Scientist: How does the starting nanobody sit on its target, a DUF484 family protein from Gammaproteobacteria?

Target: MSNETSAAENIPEATGSGVTAEQVAAFLGANPDFFLDHQELLADLTLPHQSGEAVSLLERQVSVLRERSLHVNTKLGNLLENASKNDQLFEVTRTLVLTLLGAETVEQLAVAVCGTLLRQESVDACKLLLNDSRHSDSTDNLTVDANLDTIFAEVFRLQHTHCGQPEQEQMEILFGAKASDIKSTALCPILANGTPLGILAIGSEQSNYFNVNLDTLFLDFIGHVIAAALEGKLSR

Starting nanobody: QVQLVESGGGLVQVGGSLRLSCVVSGSLFGFAVIGWYRQAPGKRREMVADILNEASIRYAGSVKGRFTISRDNAKKTSYLQMNNVKPEDTGVYYCRLEQSGSYWGQGTQVTVSS

A model of the two together, with the target as the first chain:
């Protein structure tokens, strides 16, 4: 639409300075019939490239309203998309928790968690690592290493999901043979009252898939659920 | 270690039904996500359905309402019931087990003829 004619102006203001655009806008908003009572002024107003001042002002108003409508529709579309993403995240979380409530062993926990996370399109690797080896040998979804709290000390110190690219030695502990294919990772510490129980590791072959804005609240929540479930099984 | 064996494929007429089976060995089947994928000639492999449990089942839009995925944890078997099949359902159907390594079966051919 045409960009310009400013309210400039400005004019007829019998008194000069001190009238702001905001004051004019407020006055016109509060007096919707103003131009009905000032038809001579309306006829004198000029907007670029429009026929007749009254017709030109109306065309400008229609253009402004159309732009507002487009803006609102865009915002509505974004809100609907975000709501859909949140619904999907909630369903994944709900079904996972229900499955974990039925798990009787740490291996069952690891399989359920990793299987659920690997359903996500961009997740290519997932493993639960335990900071204790008394329950079982390592499996496809479960690594047991008594030194995780030392090797990944920074992850446990942060006490929430950390995104980044660990050093190669750490990557091999996390993902084994897949380590060379993983280009981004998220590490969720599994803590019980500050005590390191383990790490939930997920990886993607896409670089920068995990970032600061990726849903760490979801992963942190899953970590808390795993910690609660693990406490009962590890203390056996 | 983990082995997945699909069966039940074959020739089926348009509008007919076919049931695919996938037997899984060497895993904690009851807690794993099991999926069915298919690949038509010249196309990439696509998800058809997957299941974690009765409350968590997904279907591709093209098969929703016609196909039903299920699992029997005692038999370590997943089933894909294909009803009202269409020519576009032709392809090789693969069973997938979601674990750390993602495991696939060898595939079973489904051919829909008129």
């Amino acid at each position: 639409m045409s960009n310009e004619t400013s309210a400039a102006e400005n004019i007829p203001e019998a008194t000069g300075s001190g009238v702001t655009a905001e004051q004019v806008a407020a006055f016109l908003g509060a007096n919707p019939d103003f131009f009905l009572d000032h038809q001579e002024l309306l006829a004198d107003l000029t907007l670029p490239h429009q026929s007749g001042e009254a017709v030109s002002l109306l065309e400008r108003q229609v253009s402004v309203l159309r732009e507002r409508s487009l803006h609102v529709n865009t915002k509505l579309g974004n809100l609907l998309e975000n709501a859909s993403k949140n619904d999907q995240l909630f369903e994944v979380t709900r079904t996972l928790v229900l499955t974990l409530l039925g798990a009787e062993t740490v291996e069952q926990l690891a399989v359920a968690v990793c299987g659920t996370l690997l359903r996500q399109e961009s997740v290519d690797a997932c493993k639960l690592l335990l900071n204790d080896s008394r329950h079982s040998d390592s499996t496809d979804n479960l690594t047991v290493d008594a030194n995780l709290d030392t090797i990944f000390a920074e992850v446990f110190r942060l006490q929430h999901t950390h995104c980044g690219q660990p050093e190669q030695e750490q990557m091999e502990i996390l993902f084994g043979a897949k380590a060379s294919d993983i280009k981004s990772t998220a590490l969720c510490p599994i803590l019980a009252n500050g005590t390191p129980l383990g790490i939930l590791a997920i990886g993607s072959e896409q670089s920068n898939y995990f970032n600061v804005n990726l849903d760490t609240l979801f992963l942190d929540f899953i970590g808390h659920v795993i910690a609660a479930a693990l406490e009962g099984k590890l203390s056996r | 270690q983990v082995q997945l064996v699909e069966s039940g494929g074959g020739l089926v007429q348009v509008g007919g039904s076919l049931r695919l089976s996938c037997v899984v060995s060497g895993s904690l089947f009851g807690f794993a996500v099991i999926g069915w994928y298919r690949q038509a000639p010249g196309k990439r492999r696509e998800m058809v359905a997957d299941i974690l449990n009765e409350a968590s089942i997904r279907y591709a839009g093209s098969v929703k309402g016609r196909f039903t995925i299920s699992r029997d944890n005692a038999k370590k078997t997943s089933y894909l019931q294909m009803n009202n099949v269409k020519p576009e359902d032709t392809g090789v159907y693969y069973c997938r087990l979601e674990q750390s390594g993602s495991y696939w079966g060898q595939g079973t051919q489904v051919t829909v003829s008129s």

Colleague: Every structure and outcome here is computed, and none is measured. Numbering is sequential along each chain, not by an antibody scheme.

In the binder's CDR1 loop, Leu28 and Phe31 lie around target Gln108, and Val33 meets target Gly115 and Arg119. CDR2 surrounds that arginine with Asp50, Ser56 and Arg58, while CDR3 reaches target Asp140, Asn141 and Lys178.

Scientist: Is binding kept, gained or lost with tyrosine in place of the binder's Val33 and tryptophan in place of Ser56?

Colleague: Some is likely lost. Val33 fits against the target helix and Ser56 hydrogen-bonds to target Arg119, whereas the variant has no reliable placement. The large rings may crowd this area, though neither can be blamed alone.

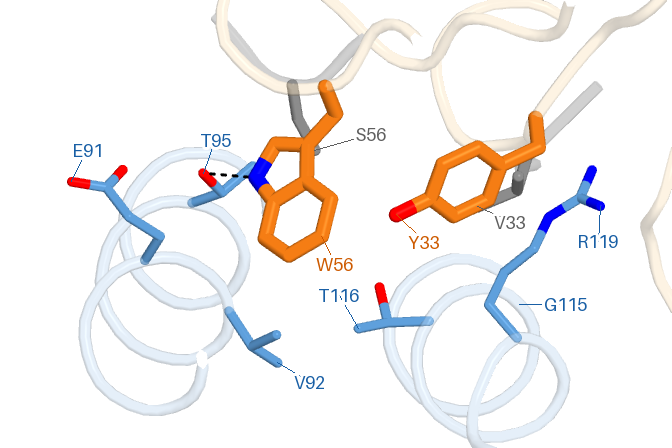
Tyrosine in place of Val33 and tryptophan in place of Ser56 (old gray, new orange), with target Thr95, Gly115 and Arg119 (blue). In every panel, a dashed line is a polar contact in that particular model; the description keeps to bonds found in a majority of the models.

Scientist: Where does a variant with aspartate in place of Gly101 and valine in place of Tyr103 land?

Colleague: Far above the start in the predictions, so both substitutions carry forward. The contacts do not explain it: Asp101 approaches the similarly charged target Asp140, and the hydrogen bonds from binder Tyr103 and Ser100 to that residue disappear.

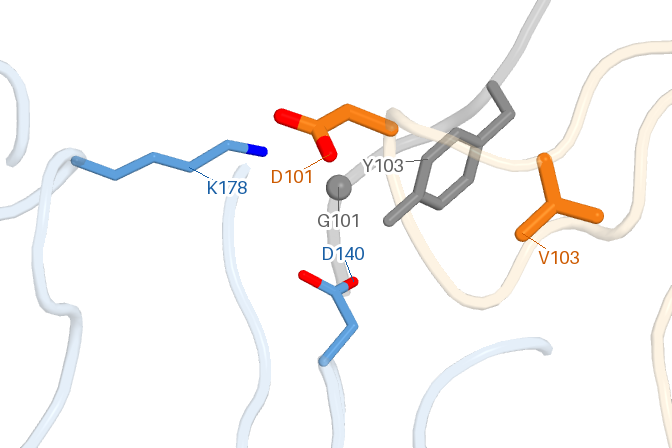
Aspartate in place of Gly101 and valine in place of Tyr103, with target Asp140 and Lys178.

Scientist: Is phenylalanine in place of Glu98, with tyrosine back in place of Val103, an upgrade or a downgrade?

Colleague: A predicted upgrade, giving the best design so far. Glu98 only grazes target Gly115 and Leu118, while Phe98 rests against these and Arg119. A ring plausibly suits this nonpolar patch better than a carboxylate. However, Tyr103 also returns, brushing target Asp140, and binder Asp101 no longer sits near that charge, so the credit cannot be assigned.

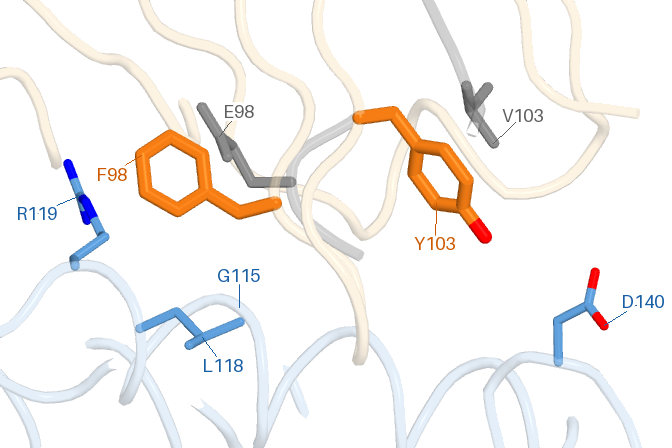
Phenylalanine in place of Glu98 and tyrosine in place of Val103, with target Gly115, Leu118, Arg119 and Asp140.

Scientist: Evaluate arginine in place of Leu52 together with histidine in place of Ser56.

Colleague: It probably underperforms the best design so far by a wide margin. Leu52 skims target Thr95, Thr99 and Arg119, and Ser56 hydrogen-bonds to that arginine. The variant cannot be placed with confidence, so crowding or repulsion near target Arg119 is only an inference.

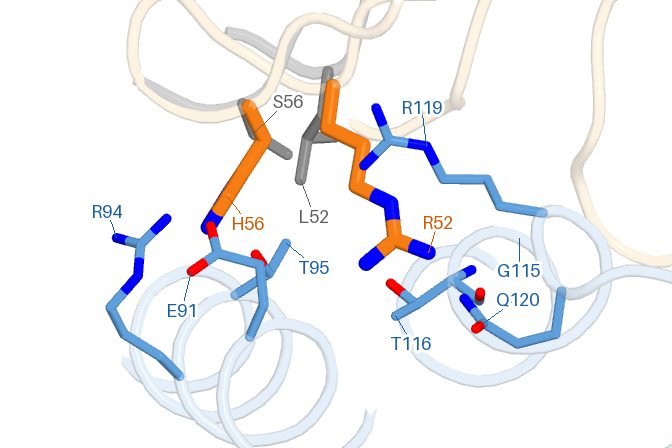
Arginine in place of Leu52 and histidine in place of Ser56, overlaid on the earlier design's pose, with target Thr95 and Arg119.

Scientist: Should arginine in place of Ser56, with threonine in place of Ser100, keep, gain or lose binding?

Colleague: It is likely to lose a great deal. Arg56 gives up serine's hydrogen bonds to target Arg119 and forms a salt bridge with target Glu91, but beside the target's positive Arg94. Thr100 still bonds to target Asn141, though no longer to the Asp140 backbone. The new contacts apparently fail to compensate, and either substitution could be responsible.

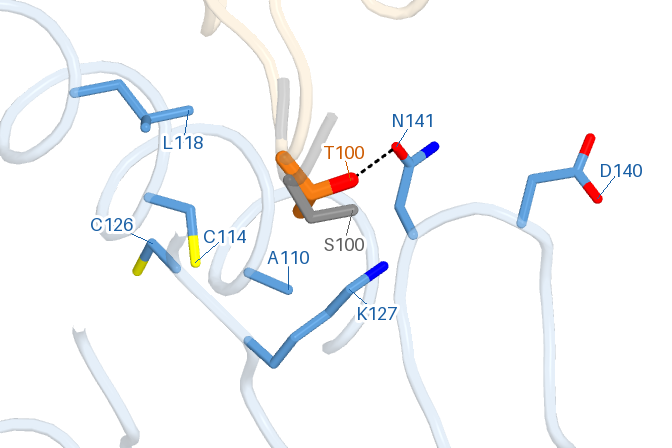
Threonine in place of Ser100, with target Cys114, Asp140 and Asn141.

Scientist: Where does histidine in place of Phe31 land?

Colleague: On par, as modelled, so Phe31 stays. Phenylalanine covers target Gly102, Ala103 and Gln108. Histidine keeps only Gln108 but adds a hydrogen bond to it, which may offset the lost packing.

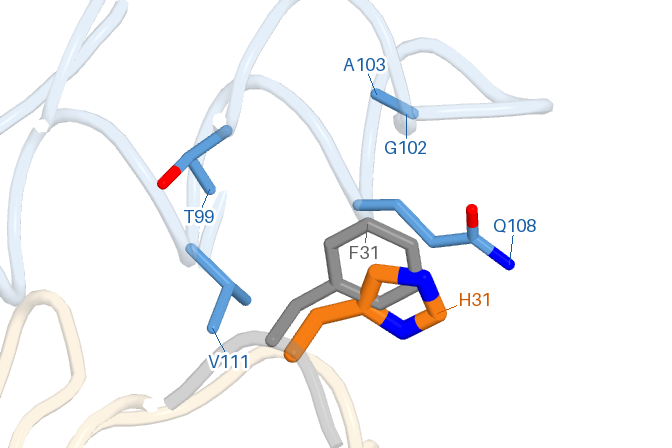
Histidine in place of Phe31, with target Gly102, Ala103 and Gln108.

Scientist: Is glutamate in place of Ile57 an upgrade or a downgrade?

Colleague: Neither; it is a predicted sideways move and is not kept. Ile57 hardly reaches target Arg119, and glutamate finds no lasting contact, suggesting that this side chain contributes little.

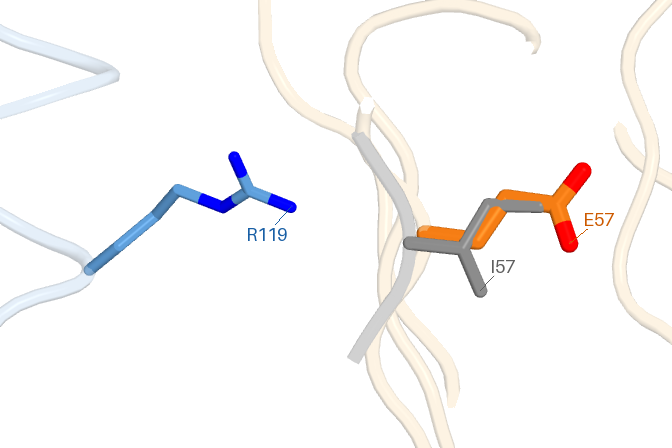
Glutamate in place of Ile57, with target Arg119.

Scientist: How does arginine in place of Phe31 affect the binder?

Colleague: It probably underperforms the best design so far. Arginine hydrogen-bonds to target Gln108 and the Gly102 backbone but loses the ring's packing against Gly102 and Ala103. Binder Leu28 and Gln99 also slip off target Val111. A flat ring seems to suit this surface better than a flexible, charged chain.

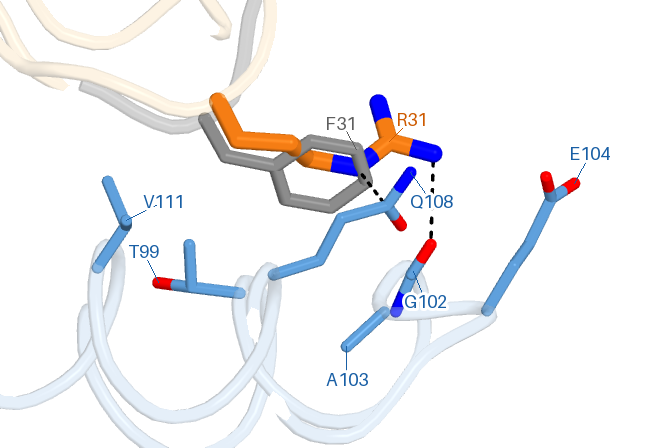
Arginine in place of Phe31, with target Gly102, Ala103, Gln108 and Val111.

Scientist: What happens to binding with tryptophan in place of Leu28 and isoleucine in place of Ser100?

Colleague: It is expected to weaken. Leucine spans target Glu107, Gln108 and Val111, while tryptophan holds only Gln108. Ile100 leans against target Lys127 and Asn141 without serine's hydrogen bonds. Either loss could matter.

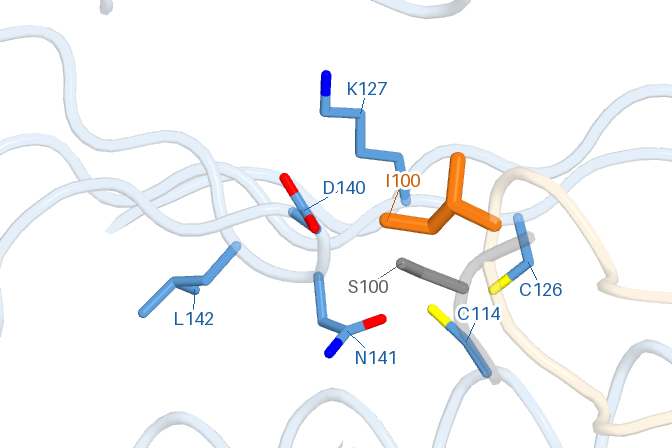
Isoleucine in place of Ser100, with target Lys127, Asp140 and Asn141.

Scientist: Where does aspartate in place of Ser56, with asparagine in place of Arg58, land?

Colleague: About level in the predictions, so neither is adopted. Asp56 keeps the backbone hydrogen bond to target Arg119 and adds a salt bridge. Asn58 removes a like charge beside that arginine but gives up packing and a hydrogen bond. These effects may cancel.

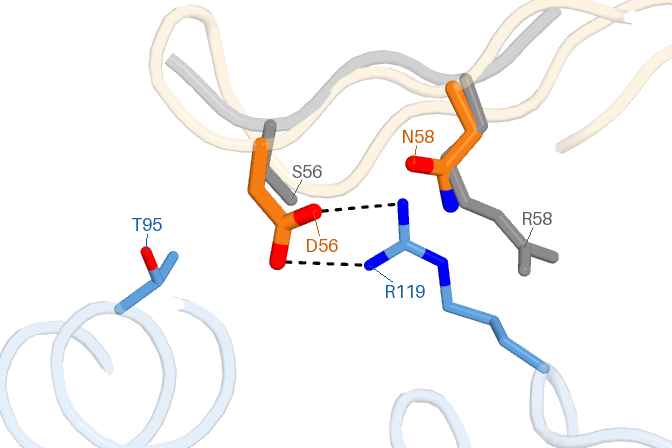
Aspartate in place of Ser56 and asparagine in place of Arg58, with target Thr95 and Arg119.

Scientist: Is proline in place of Arg96, with tryptophan in place of Tyr103, an upgrade or a downgrade?

Colleague: A predicted downgrade. The original residues lightly touch target Leu118 and Asp140, respectively, and neither replacement holds a contact. Binder Gln99 and Ser100 also lose packing. Proline might distort the base of CDR3, but its effect is not isolated.

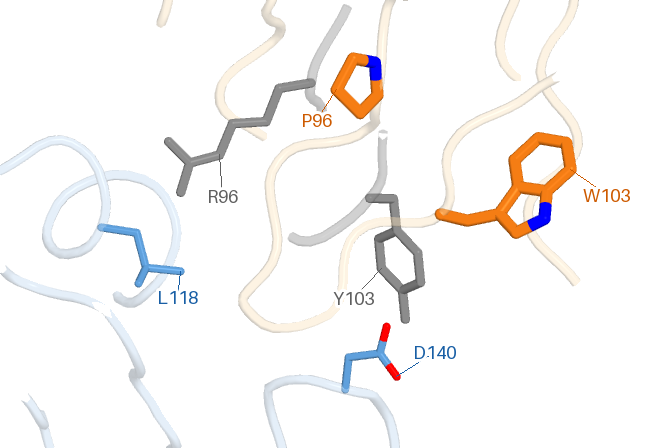
Proline in place of Arg96 and tryptophan in place of Tyr103, with target Leu118 and Asp140.

Scientist: Evaluate tyrosine in place of Phe31 with histidine in place of Arg58.

Colleague: It probably matches the best design so far, which stays unchanged. Tyrosine preserves the ring's contacts and adds hydrogen bonds to target Gly102 and Gln108, while His58 largely lets go of target Arg119. A gain may balance a loss, or both may matter little.

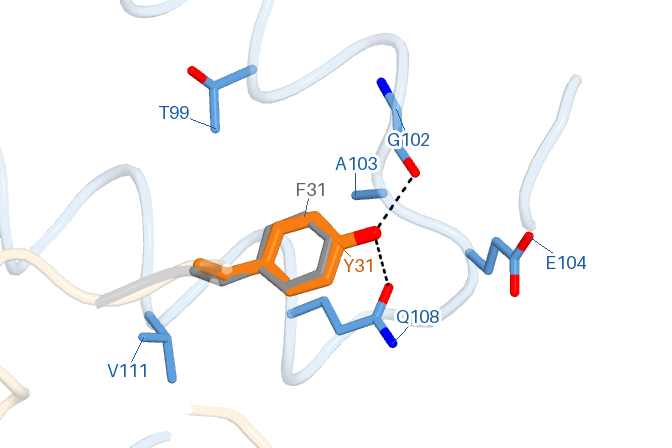
Tyrosine in place of Phe31, with target Gly102, Ala103 and Gln108.

Scientist: Does isoleucine in place of Leu28 keep, gain or lose binding?

Colleague: It is likely to gain, and it carries forward. Both isomers touch target Glu107, Gln108 and Val111. Elsewhere, binder Phe31 now reaches target Thr99 and Ala112, and binder Asn53 hydrogen-bonds to that threonine, although binder Gln99 leaves target Val111. The different branching may let the loops settle more snugly.

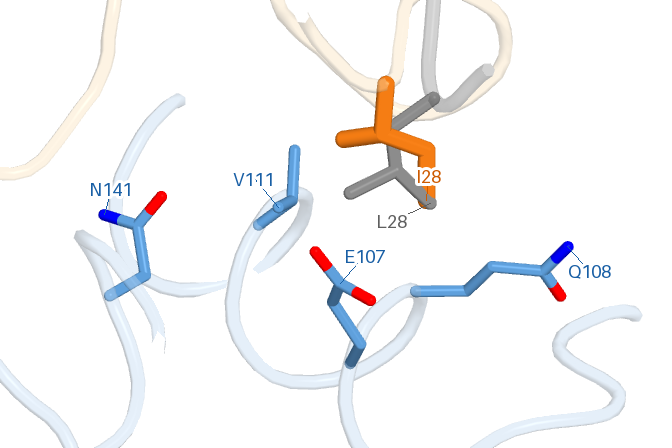
Isoleucine in place of Leu28, with target Glu107, Gln108 and Val111.

Scientist: Where does proline in place of Asp50 land?

Colleague: Far below the best design so far, as computed. Proline still touches target Arg119 but cannot form aspartate's salt bridge, and binder Ser56 and Arg58 lose hydrogen bonding to that arginine too. The missing charge probably matters, though proline may also disturb the binder's strand.

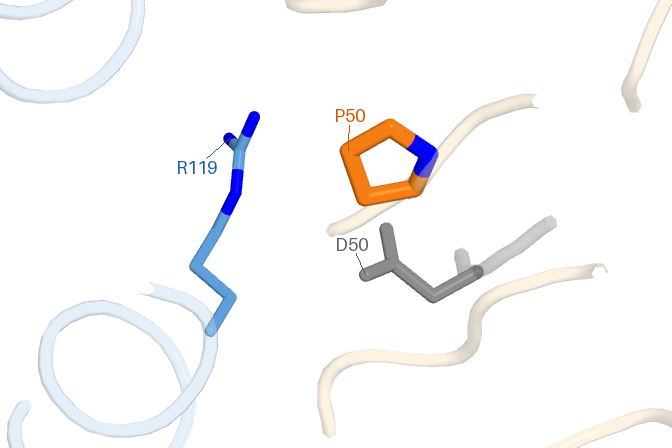
Proline in place of Asp50, with target Arg119.

Scientist: Which design is best overall?

Colleague: The one with isoleucine in place of Leu28, phenylalanine in place of Glu98 and aspartate in place of Gly101. It is predicted to be far better than the start, with a confidently modelled interface in which Asp101 forms a salt bridge with target Lys178.

Its sequence: QVQLVESGGGLVQVGGSLRLSCVVSGSIFGFAVIGWYRQAPGKRREMVADILNEASIRYAGSVKGRFTISRDNAKKTSYLQMNNVKPEDTGVYYCRLFQSDSYWGQGTQVTVSS

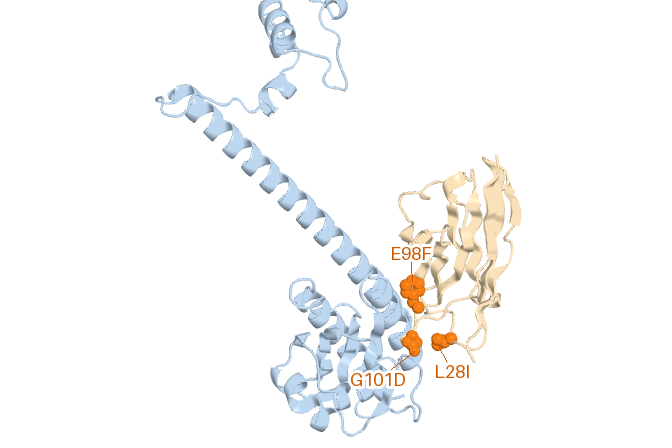
The final complex, with the target pale blue, the binder pale orange and side chains differing from the start as orange spheres.

Scientist: What does this target want from a binder?

Colleague: The predictions favor enclosing target Arg119 with an acidic Asp50, a small polar residue at binder position 56, and nonpolar Val33 and Phe98. Around target Gln108, they favor isoleucine at binder position 28 and a ring at 31. Binder Leu52 and Asn53 hold target Thr99, while a small, polar Ser100 and an acidic Asp101 appear to suit target Asn141 and Lys178.

They disfavor proline at binder position 50 and arginine at 31. Bulky residues at 28, 33 or 56, arginine at 52, branching at 100 and proline at 96 also look risky, though that evidence comes only from paired substitutions.